# Designing a minibinder against a thioredoxin-like fold domain

The target is a thioredoxin-like fold domain-containing protein from Ignavibacteria; the sequence may be one domain of it: MTLTLFITDKCPACARVKKQVDDITKKSNDLNLQIENIKDYPQKNLLIVPALYIEDELYAYGDINEKRLLKRIKVKETETAIISKL

The binder is a 92-residue minibinder, and its starting sequence is: GLSKKEALKIAKKVRKRAKKLAKKAEKEGMSDDLMDDFNDLAITLHKVVKSNKKLRKHQLTIDAKGWKKGKIKEHEKILDRIINWIINILNN

Modelled complex:
């Protein structure tokens, strides 16, 4: 499952959150973290940085709660498994 | 997509909800559930922007420096800034 963090240049909140998400994703072999600059993605129309996506879904802005993130990822994995059996 | 009328209606509802959340947070403290509720409001505004062609032509990006647990007024201010920006574009 891919997590994408959208950031911008010279952004203290982005540096803080990047460390948070990096620390979370390092604990799991199933999570891949990508870091992207919003300058390369104007079509996303992002209003706040940093912005964290789970796959193609905007999940949250700002600081990340690890337990809540992992719970949301688990729900998404379960939803995907149910849809594939239909 | 969202019409001008529909987008303005949603933005107005988000403003009302943000005020209620801020009052609740001041009384009870900024819980993780309330942080999720503030995030849901910000995501709703993002969806409004994505769903309206006029809004998509404009750019507003805010550094989430103040979007931290315990910064109740900063969450409300950031949401208000986005809402005012939406209203201004749609009315001009």
């Amino acid at each position: 499952m891919t997590l994408t963090l959208f950031i911008t240049d010279k952004c203290p909140a982005c540096a803080r959150v990047k460390k948070q998400v990096d620390d979370i994703t390092k604990k799991s072999n199933d999570l891949n973290l990508q870091i992207e600059n919003i300058k390369d993605y104007p079509q996303k129309n992002l209003l706040i940085v940093p912005a964290l996506y789970i796959e193609d879904e905007l999940y949250a802005y700002g600081d990340i709660n690890e337990k809540r993130l992992l719970k949301r990822i688990k729900v998404k994995e379960t939803e995907t498994a149910i849809i594939s059996k239909l | 997509g969202l019409s001008k009328k529909e987008a303005l209606k949603i933005a107005k509802k988000v403003r009302k909800r943000a005020k209620k959340l801020a009052k609740k947070a001041e009384k009870e403290g900024m819980s993780d559930d309330l942080m999720d509720d503030f995030n849901d409001l910000a995501i709703t505004l993002h969806k409004v922007v994505k769903s309206n062609k006029k809004l998509r032509k404009h750019q507003l990006t805010i550094d989430a420096k103040g979007w931290k647990k315990g910064k109740i007024k900063e969450h409300e201010k950031i949401l208000d800034r986005i809402i005012n920006w939406i209203i201004n574009i749609l009315n001009n």

Every structure and every outcome below is a computer prediction; none of it comes from a binding experiment.

The site on the target has three parts. At its centre is the loop N45, L46, L47, I48 and V49, mostly hydrophobic and rich in exposed backbone, with I38 beside it. On one side lie L58, Y59, A60 and Y61, on a strand. Around the edges are polar and charged residues: R16 and R68 on helices, and D63 and N65 in a loop.

The starting binder meets this surface with three elements. Its helix 2 carries D32, D33 and D36 near R68, N39 and A42 near A60 and Y61, and I43, H46, V49 and K50 along L58 and the central loop. The binder's own loop, from T61 to K68, runs beside L46 to V49, where I62 and A64 form backbone-to-backbone hydrogen bonds. From helix 4, I78 and I82 press on L47 and I48.

Each round changes the current lead, which at first is the starting design. A mutation is carried forward only if the new design replaces that lead.

## Round 1: T61L

This round changes T61, in the binder's loop, to leucine. The mutant scores level with the current lead, which stays in place. T61 rests against the target's I38 and V49, and its side chain hydrogen-bonds to the backbone of L46. L61 gives up that hydrogen bond but touches I48 as well as I38 and V49. A plausible reading is that the added hydrophobic contact offsets the lost polar one.

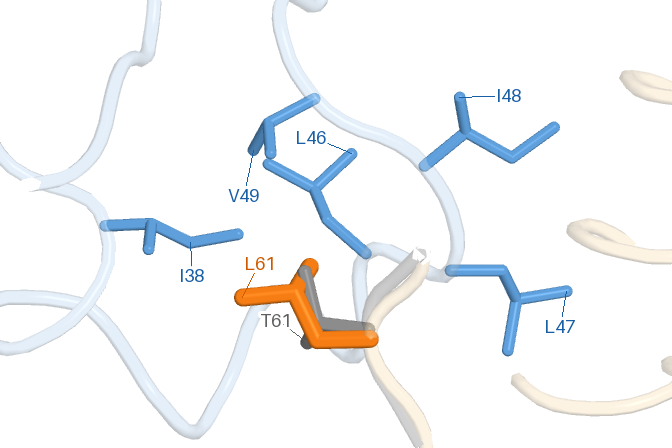
Close-up of T61L, with the old side chain in gray, the new one in orange and the target's I38, L46, L47, I48 and V49 in blue. Each close-up shows one of several predicted models, with close polar atoms joined by dashes; only those that persist from model to model count as bonds in the text.

## Round 2: D36S

Here D36, on helix 2, becomes serine. The change is predicted to be tolerated, with no real difference from the current lead, so it is not carried forward. D36 lies against the target's R68 and forms a salt bridge with it. S36 has no charge but keeps a hydrogen bond to R68, while nearby D32 loses its packing there. The binder's D33 still forms a salt bridge with R68, which may be why losing one acid costs so little.

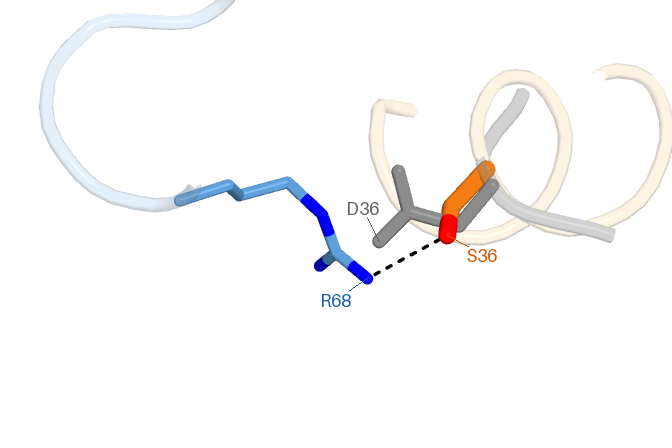
Close-up of D36S beside the target's R68.

## Round 3: I82V

The mutation is I82V, on helix 4. Its predicted binding matches that of the current lead, which remains unchanged. I82 packs against L47 and I48 of the target, and the smaller V82 still reaches both. Elsewhere, D32 no longer packs on R68, T61 loses its hydrogen bond to the backbone of L46, and W67 moves its packing from Y61 to G62. Valine is still hydrophobic, which probably suffices against this greasy pair.

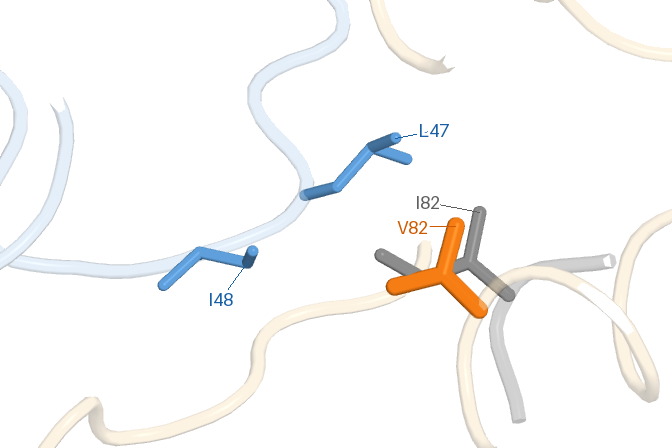
Close-up of I82V with the target's L47 and I48.

## Round 4: D32E

D32, near the start of helix 2, is lengthened to glutamate. The result is neither a better nor a poorer predicted binder, and the current lead stands. D32 hydrogen-bonds to the target's N65 and packs on R68. E32 keeps the hydrogen bond but packs on N65 instead of R68. H46 also shifts its hydrogen bond from the backbone of K44 to that of N45, and W67 loses its packing on Y61. The acid and its bond to N65 both survive, which fits the unchanged outcome.

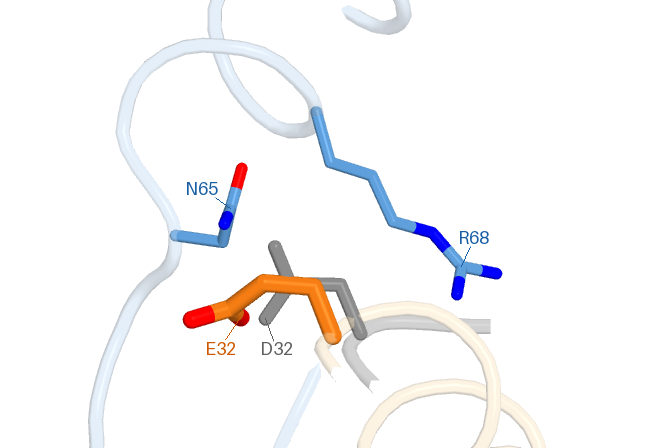
Close-up of D32E with the target's N65 and R68.

## Round 5: N39T/H46A/K50M/R56Y

Four mutations arrive together: N39T, H46A and K50M on helix 2, and R56Y on helix 3. The combination scores far below the current lead and is dropped. In that lead, N39 packs on A60 and hydrogen-bonds to the backbone of Y61. H46 bonds to the backbone of K44 and packs on L46 and L58, while K50 bonds to the backbone of Q43 and packs on N45. R56 uses its own backbone to bond to N45.

The mutant's predicted placement on the target is too uncertain for its contacts to be read. Three of the changes remove side chains that bond to exposed target backbone, so lost polar contact is a reasonable suspect, but nothing here separates the four.

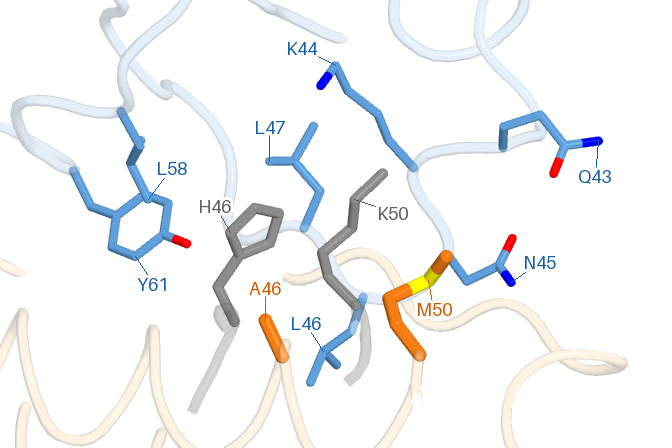
Close-up of H46A and K50M with the target's Q43, K44, N45, L46, L47, L58 and Y61.

## Round 6: A64G

The loop residue A64 becomes glycine. This is a better predicted binder than the current lead and takes its place, so G64 is carried forward. A64 pairs with the target's V49 through a backbone-to-backbone hydrogen bond, and G64 keeps that bond. The only other listed change is a loss: K68 no longer packs on R16. The contacts therefore do not explain the gain. Glycine's smaller size may let the loop settle more easily against the target, but that is a guess.

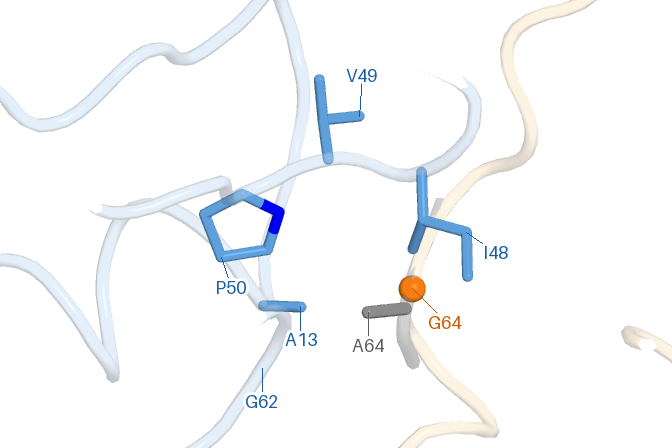
Close-up of A64G with the target's A13, I48, V49, P50 and G62.

## Round 7: K69N

K69, at the end of the binder's loop, is replaced by asparagine. The mutation is predicted to impair binding, and the current lead is kept. K69 makes only slight contact with the target's D63. N69 appears to do more, packing on D63 and bonding to it through its own backbone, while K68 regains its packing on R16. More contacts do not bring a better prediction here. One possible reason is charge: lysine's positive charge suits the acidic D63, and asparagine has none to offer.

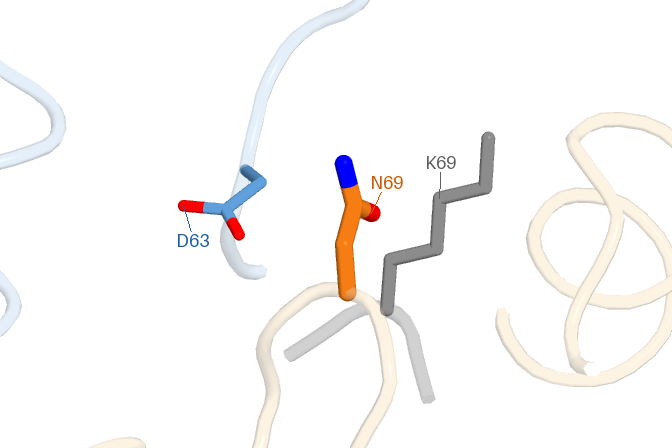
Close-up of K69N with the target's D63.

## Round 8: R56V

R56, on helix 3, is changed to valine, this time alone. It ranks alongside the current lead, which is retained. R56 hydrogen-bonds to the target's N45 through its backbone, and V56 does the same. H58 gains a backbone hydrogen bond to N45, while V49 of the binder stops packing on the target's L47. Because the contact at 56 comes from the backbone, the side chain can probably vary without disturbing it.

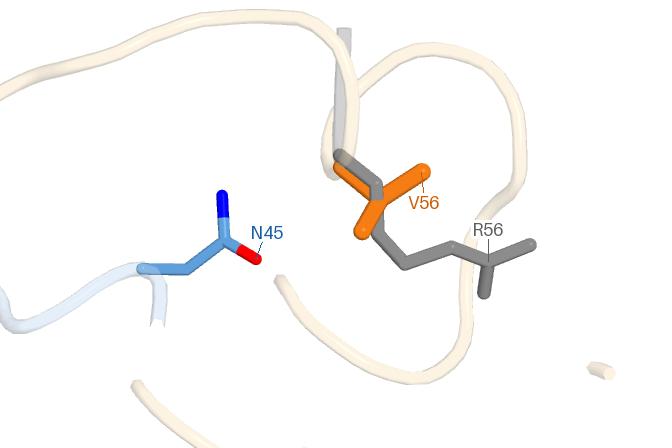
Close-up of R56V with the target's N45.

## Round 9: G66Y

In the binder's loop, G66 becomes tyrosine. The mutation is predicted to be advantageous: the design scores above the current lead and replaces it, so Y66 joins G64. Neither G66 nor Y66 makes a steady contact with the target, and no other contact is listed as changing. The interface gives no explanation for the improvement. Any benefit may come from within the binder, where a large aromatic side chain could help to steady the loop.

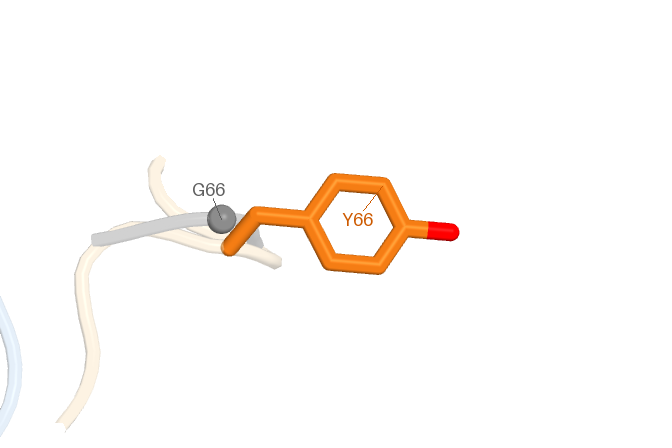
Close-up of G66Y, with no target residue near enough to be drawn.

## Round 10: T61L

T61L returns, now in a lead that carries G64 and Y66. Once again the prediction is a tie, and the lead keeps T61. In this background T61 packs on the target's I38, I48 and V49 and bonds to the backbone of L46. L61 loses the bond and adds L47 to the residues it packs against. The same trade between polar and hydrophobic contact seems to apply.

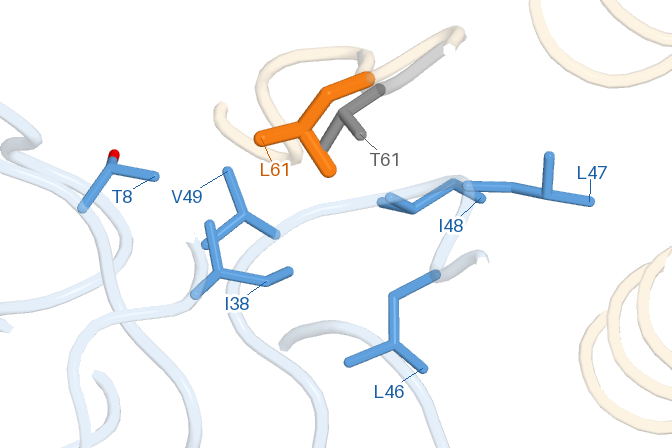
Close-up of T61L with the target's T8, I38, L46, L47, I48 and V49.

## Round 11: Q59K

Q59, early in the binder's loop, becomes lysine. Predicted binding is essentially unchanged, and the mutation is not adopted. Q59 only grazes P42 and N45 of the target, and K59 has no steady contact at all. Nearby, H46 moves its hydrogen bond from the backbone of K44 to that of N45 and no longer packs on L46. With so little contact at 59 to begin with, there is not much to lose.

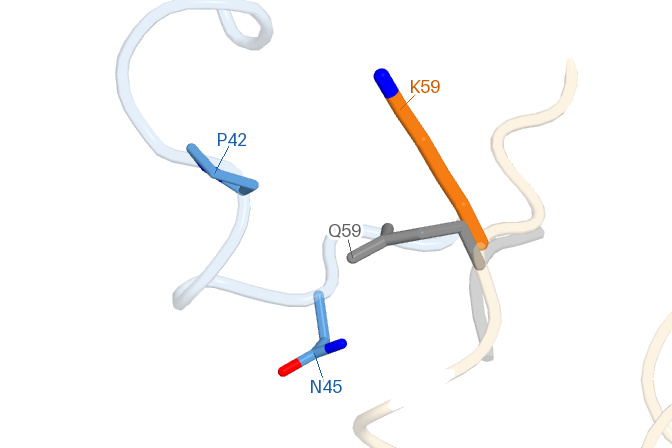
Close-up of Q59K with the target's P42 and N45.

## Round 12: D33R

D33, on helix 2, is switched from an acid to the basic residue arginine. The swap is predicted to be tolerated, scoring about even with the current lead, which does not change. D33 forms a salt bridge with the target's R68, whereas R33 has no steady target contact. Reversing the charge might be expected to hurt, since arginine and R68 repel each other. The acids D32 and D36 remain close to R68 and may cover the loss.

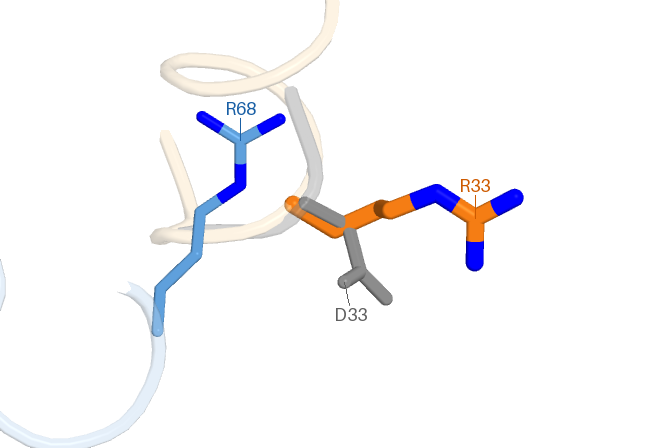
Close-up of D33R with the target's R68.

## Round 13: H58Q

This time H58, in the binder's loop, is changed to glutamine. It makes no meaningful difference to the prediction, and H58 stays in the lead. Both side chains do no more than skim the target's N45. The neighbouring Q59 gains some packing on P42. A position with so slight a contact probably has little influence through its side chain.

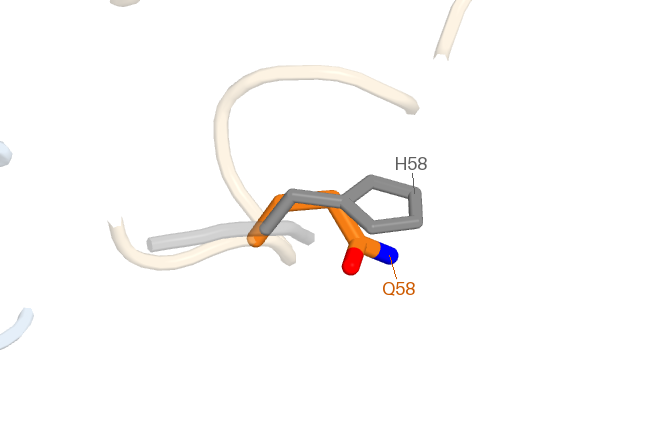
Close-up of H58Q, with no target residue near enough to be drawn.

## Round 14: V49Q/T61I/D63E/G64Y

Four mutations are combined: V49Q on helix 2, and T61I, D63E and G64Y in the loop. Together they are predicted to be severely damaging, and the current lead survives intact. Q49 still packs on the target's N45 but loses L47. I61 touches only I38, without the packing on I48 and V49 or the hydrogen bond to the backbone of L46. At 63, both the old and new acids make only slight contacts. Y64 keeps the backbone bond to V49 and adds packing on G62.

Losses spread further: D32 leaves R68, and H46 and K50 lose their bonds to the backbones of K44 and Q43. Polar glutamine is a poor match for L47, but the collapse cannot be pinned on any one mutation.

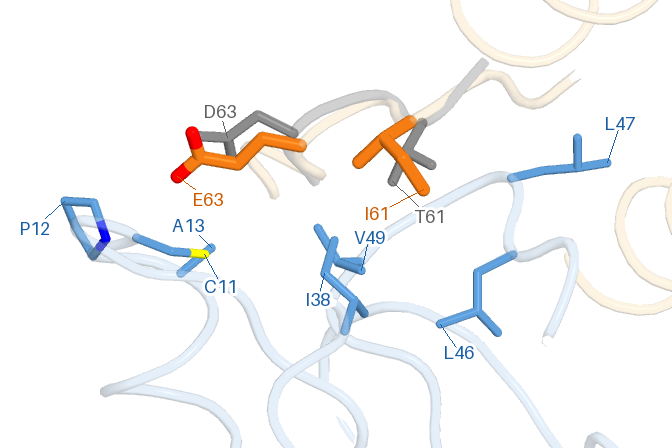
Close-up of T61I and D63E with the target's C11, P12, A13, I38, L46, L47 and V49.

## Round 15: L34D/K50L/S51A/Q59K

The next set joins L34D, K50L and S51A, on helix 2, with Q59K in the loop. The design is a better predicted binder than the current lead and replaces it, so all four mutations are carried forward. L50 gives up K50's hydrogen bond to the backbone of Q43 but still packs on the target's N45. Positions 34 and 51 have no steady target contact before or after, and K59 loses the slight touch of Q59.

The new contacts appear elsewhere. K65 forms a backbone hydrogen bond to R16, while W67 packs on G62 and pairs with D63 backbone to backbone. These may contribute to the gain. Q59K alone made no difference in round 11, and the other three have not been tested separately.

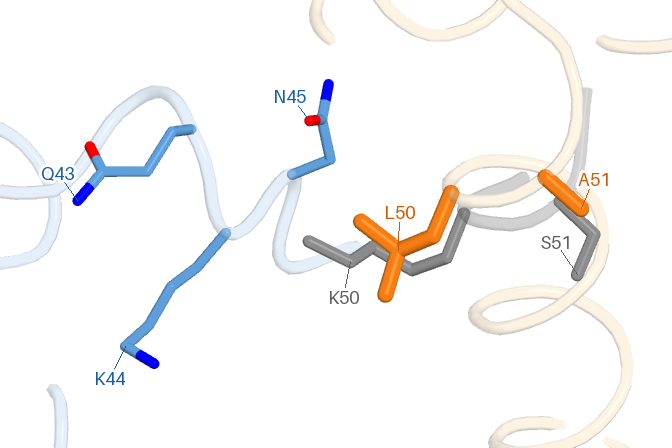
Close-up of K50L and S51A with the target's Q43, K44 and N45.

## Round 16: T61L

T61L is tried on the new lead. The outcome is another draw, and T61 is kept. As before, T61 packs on I38, I48 and V49 of the target and bonds to the backbone of L46, while L61 drops the bond and adds packing on L47. Across three backgrounds the two side chains appear interchangeable, consistent with a balance between polar and hydrophobic contact.

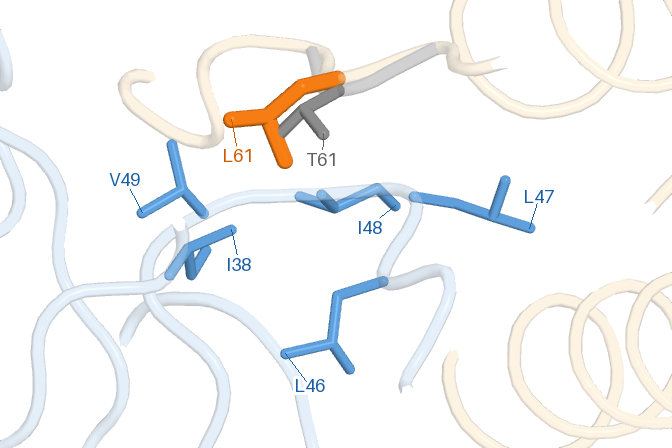
Close-up of T61L with the target's I38, L46, L47, I48 and V49.

## Round 17: E28K/D32E/T61V/I62P

This round combines E28K on helix 1, D32E on helix 2, and T61V and I62P in the loop. The combination scores below the current lead and is not carried forward. Position 28 has no steady target contact with either residue. E32 keeps its bond to N65 but loses D32's packing on R68 and its backbone bond there. V61 loses all of T61's steady contacts.

P62 packs on I38, L47 and V49, but the backbone pairing that I62 makes with L47 and V49 is gone, as is K65's bond to R16. Proline's backbone is less able to hydrogen-bond, which may be part of the problem, though the four changes remain entangled.

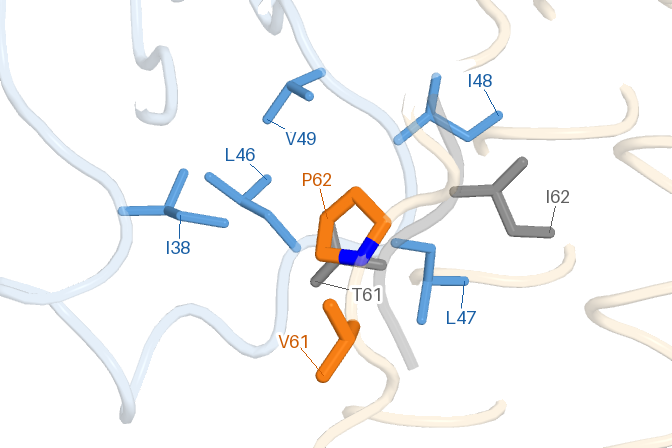
Close-up of I62P and T61V with the target's I38, L46, L47, I48 and V49.

## The final design

The best design overall is the lead set in round 15. It differs from the start by L34D, K50L, S51A, Q59K, A64G and G66Y, and it is predicted to be a far better binder than the starting design. Its sequence is: GLSKKEALKIAKKVRKRAKKLAKKAEKEGMSDDDMDDFNDLAITLHKVVLANKKLRKHKLTIDGKYWKKGKIKEHEKILDRIINWIINILNN

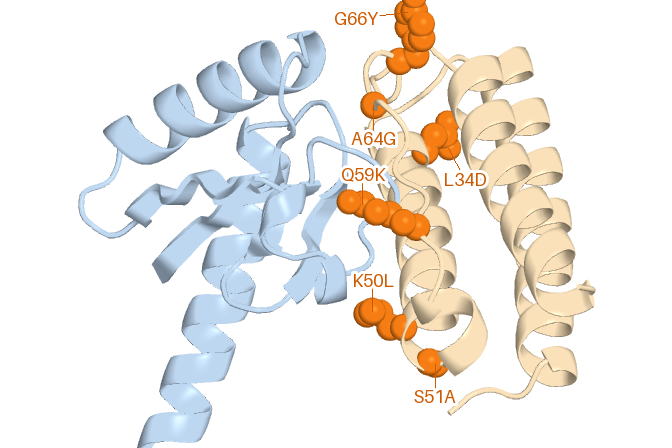
The whole final complex, with the target in pale blue, the binder in pale orange and the side chains that differ from the start as orange spheres.

## What this target wants from a binder

The predictions favor a binder whose loop runs along the target's L46 to V49 and pairs with its backbone. Positions 62 and 64 carry that pairing. Glycine is favored over alanine at 64, and proline at 62 is best avoided, although it was tested only in a losing combination. At 61, threonine and leucine serve equally well. Isoleucine and valine there appeared only in losing sets, so they remain doubtful rather than excluded.

Hydrophobic side chains suit the central loop. I78 and I82 supply them from helix 4, and valine is enough at 82. On helix 2, V49 faces N45 and L47, where a polar replacement looks risky but was never isolated. Leucine at 50 belongs to a winning set, so it is compatible with good predicted binding, even without lysine's hydrogen bond.

Near R68, the binder benefits from acidic character, but the load seems to be shared: D32E, D36S and D33R were each tolerated alone. Removing several of these acids at once is untested and seems unwise. N39 and H46 bond to exposed target backbone and are worth keeping, since their only replacements came in a set that failed badly. Lysine is preferred to asparagine at 69, near D63.

Finally, contact counting is an incomplete guide. G66Y improved the prediction without touching the target, while K69N gained contacts and fared worse. Changes within the binder's loop deserve testing as much as changes at the interface, preferably one at a time.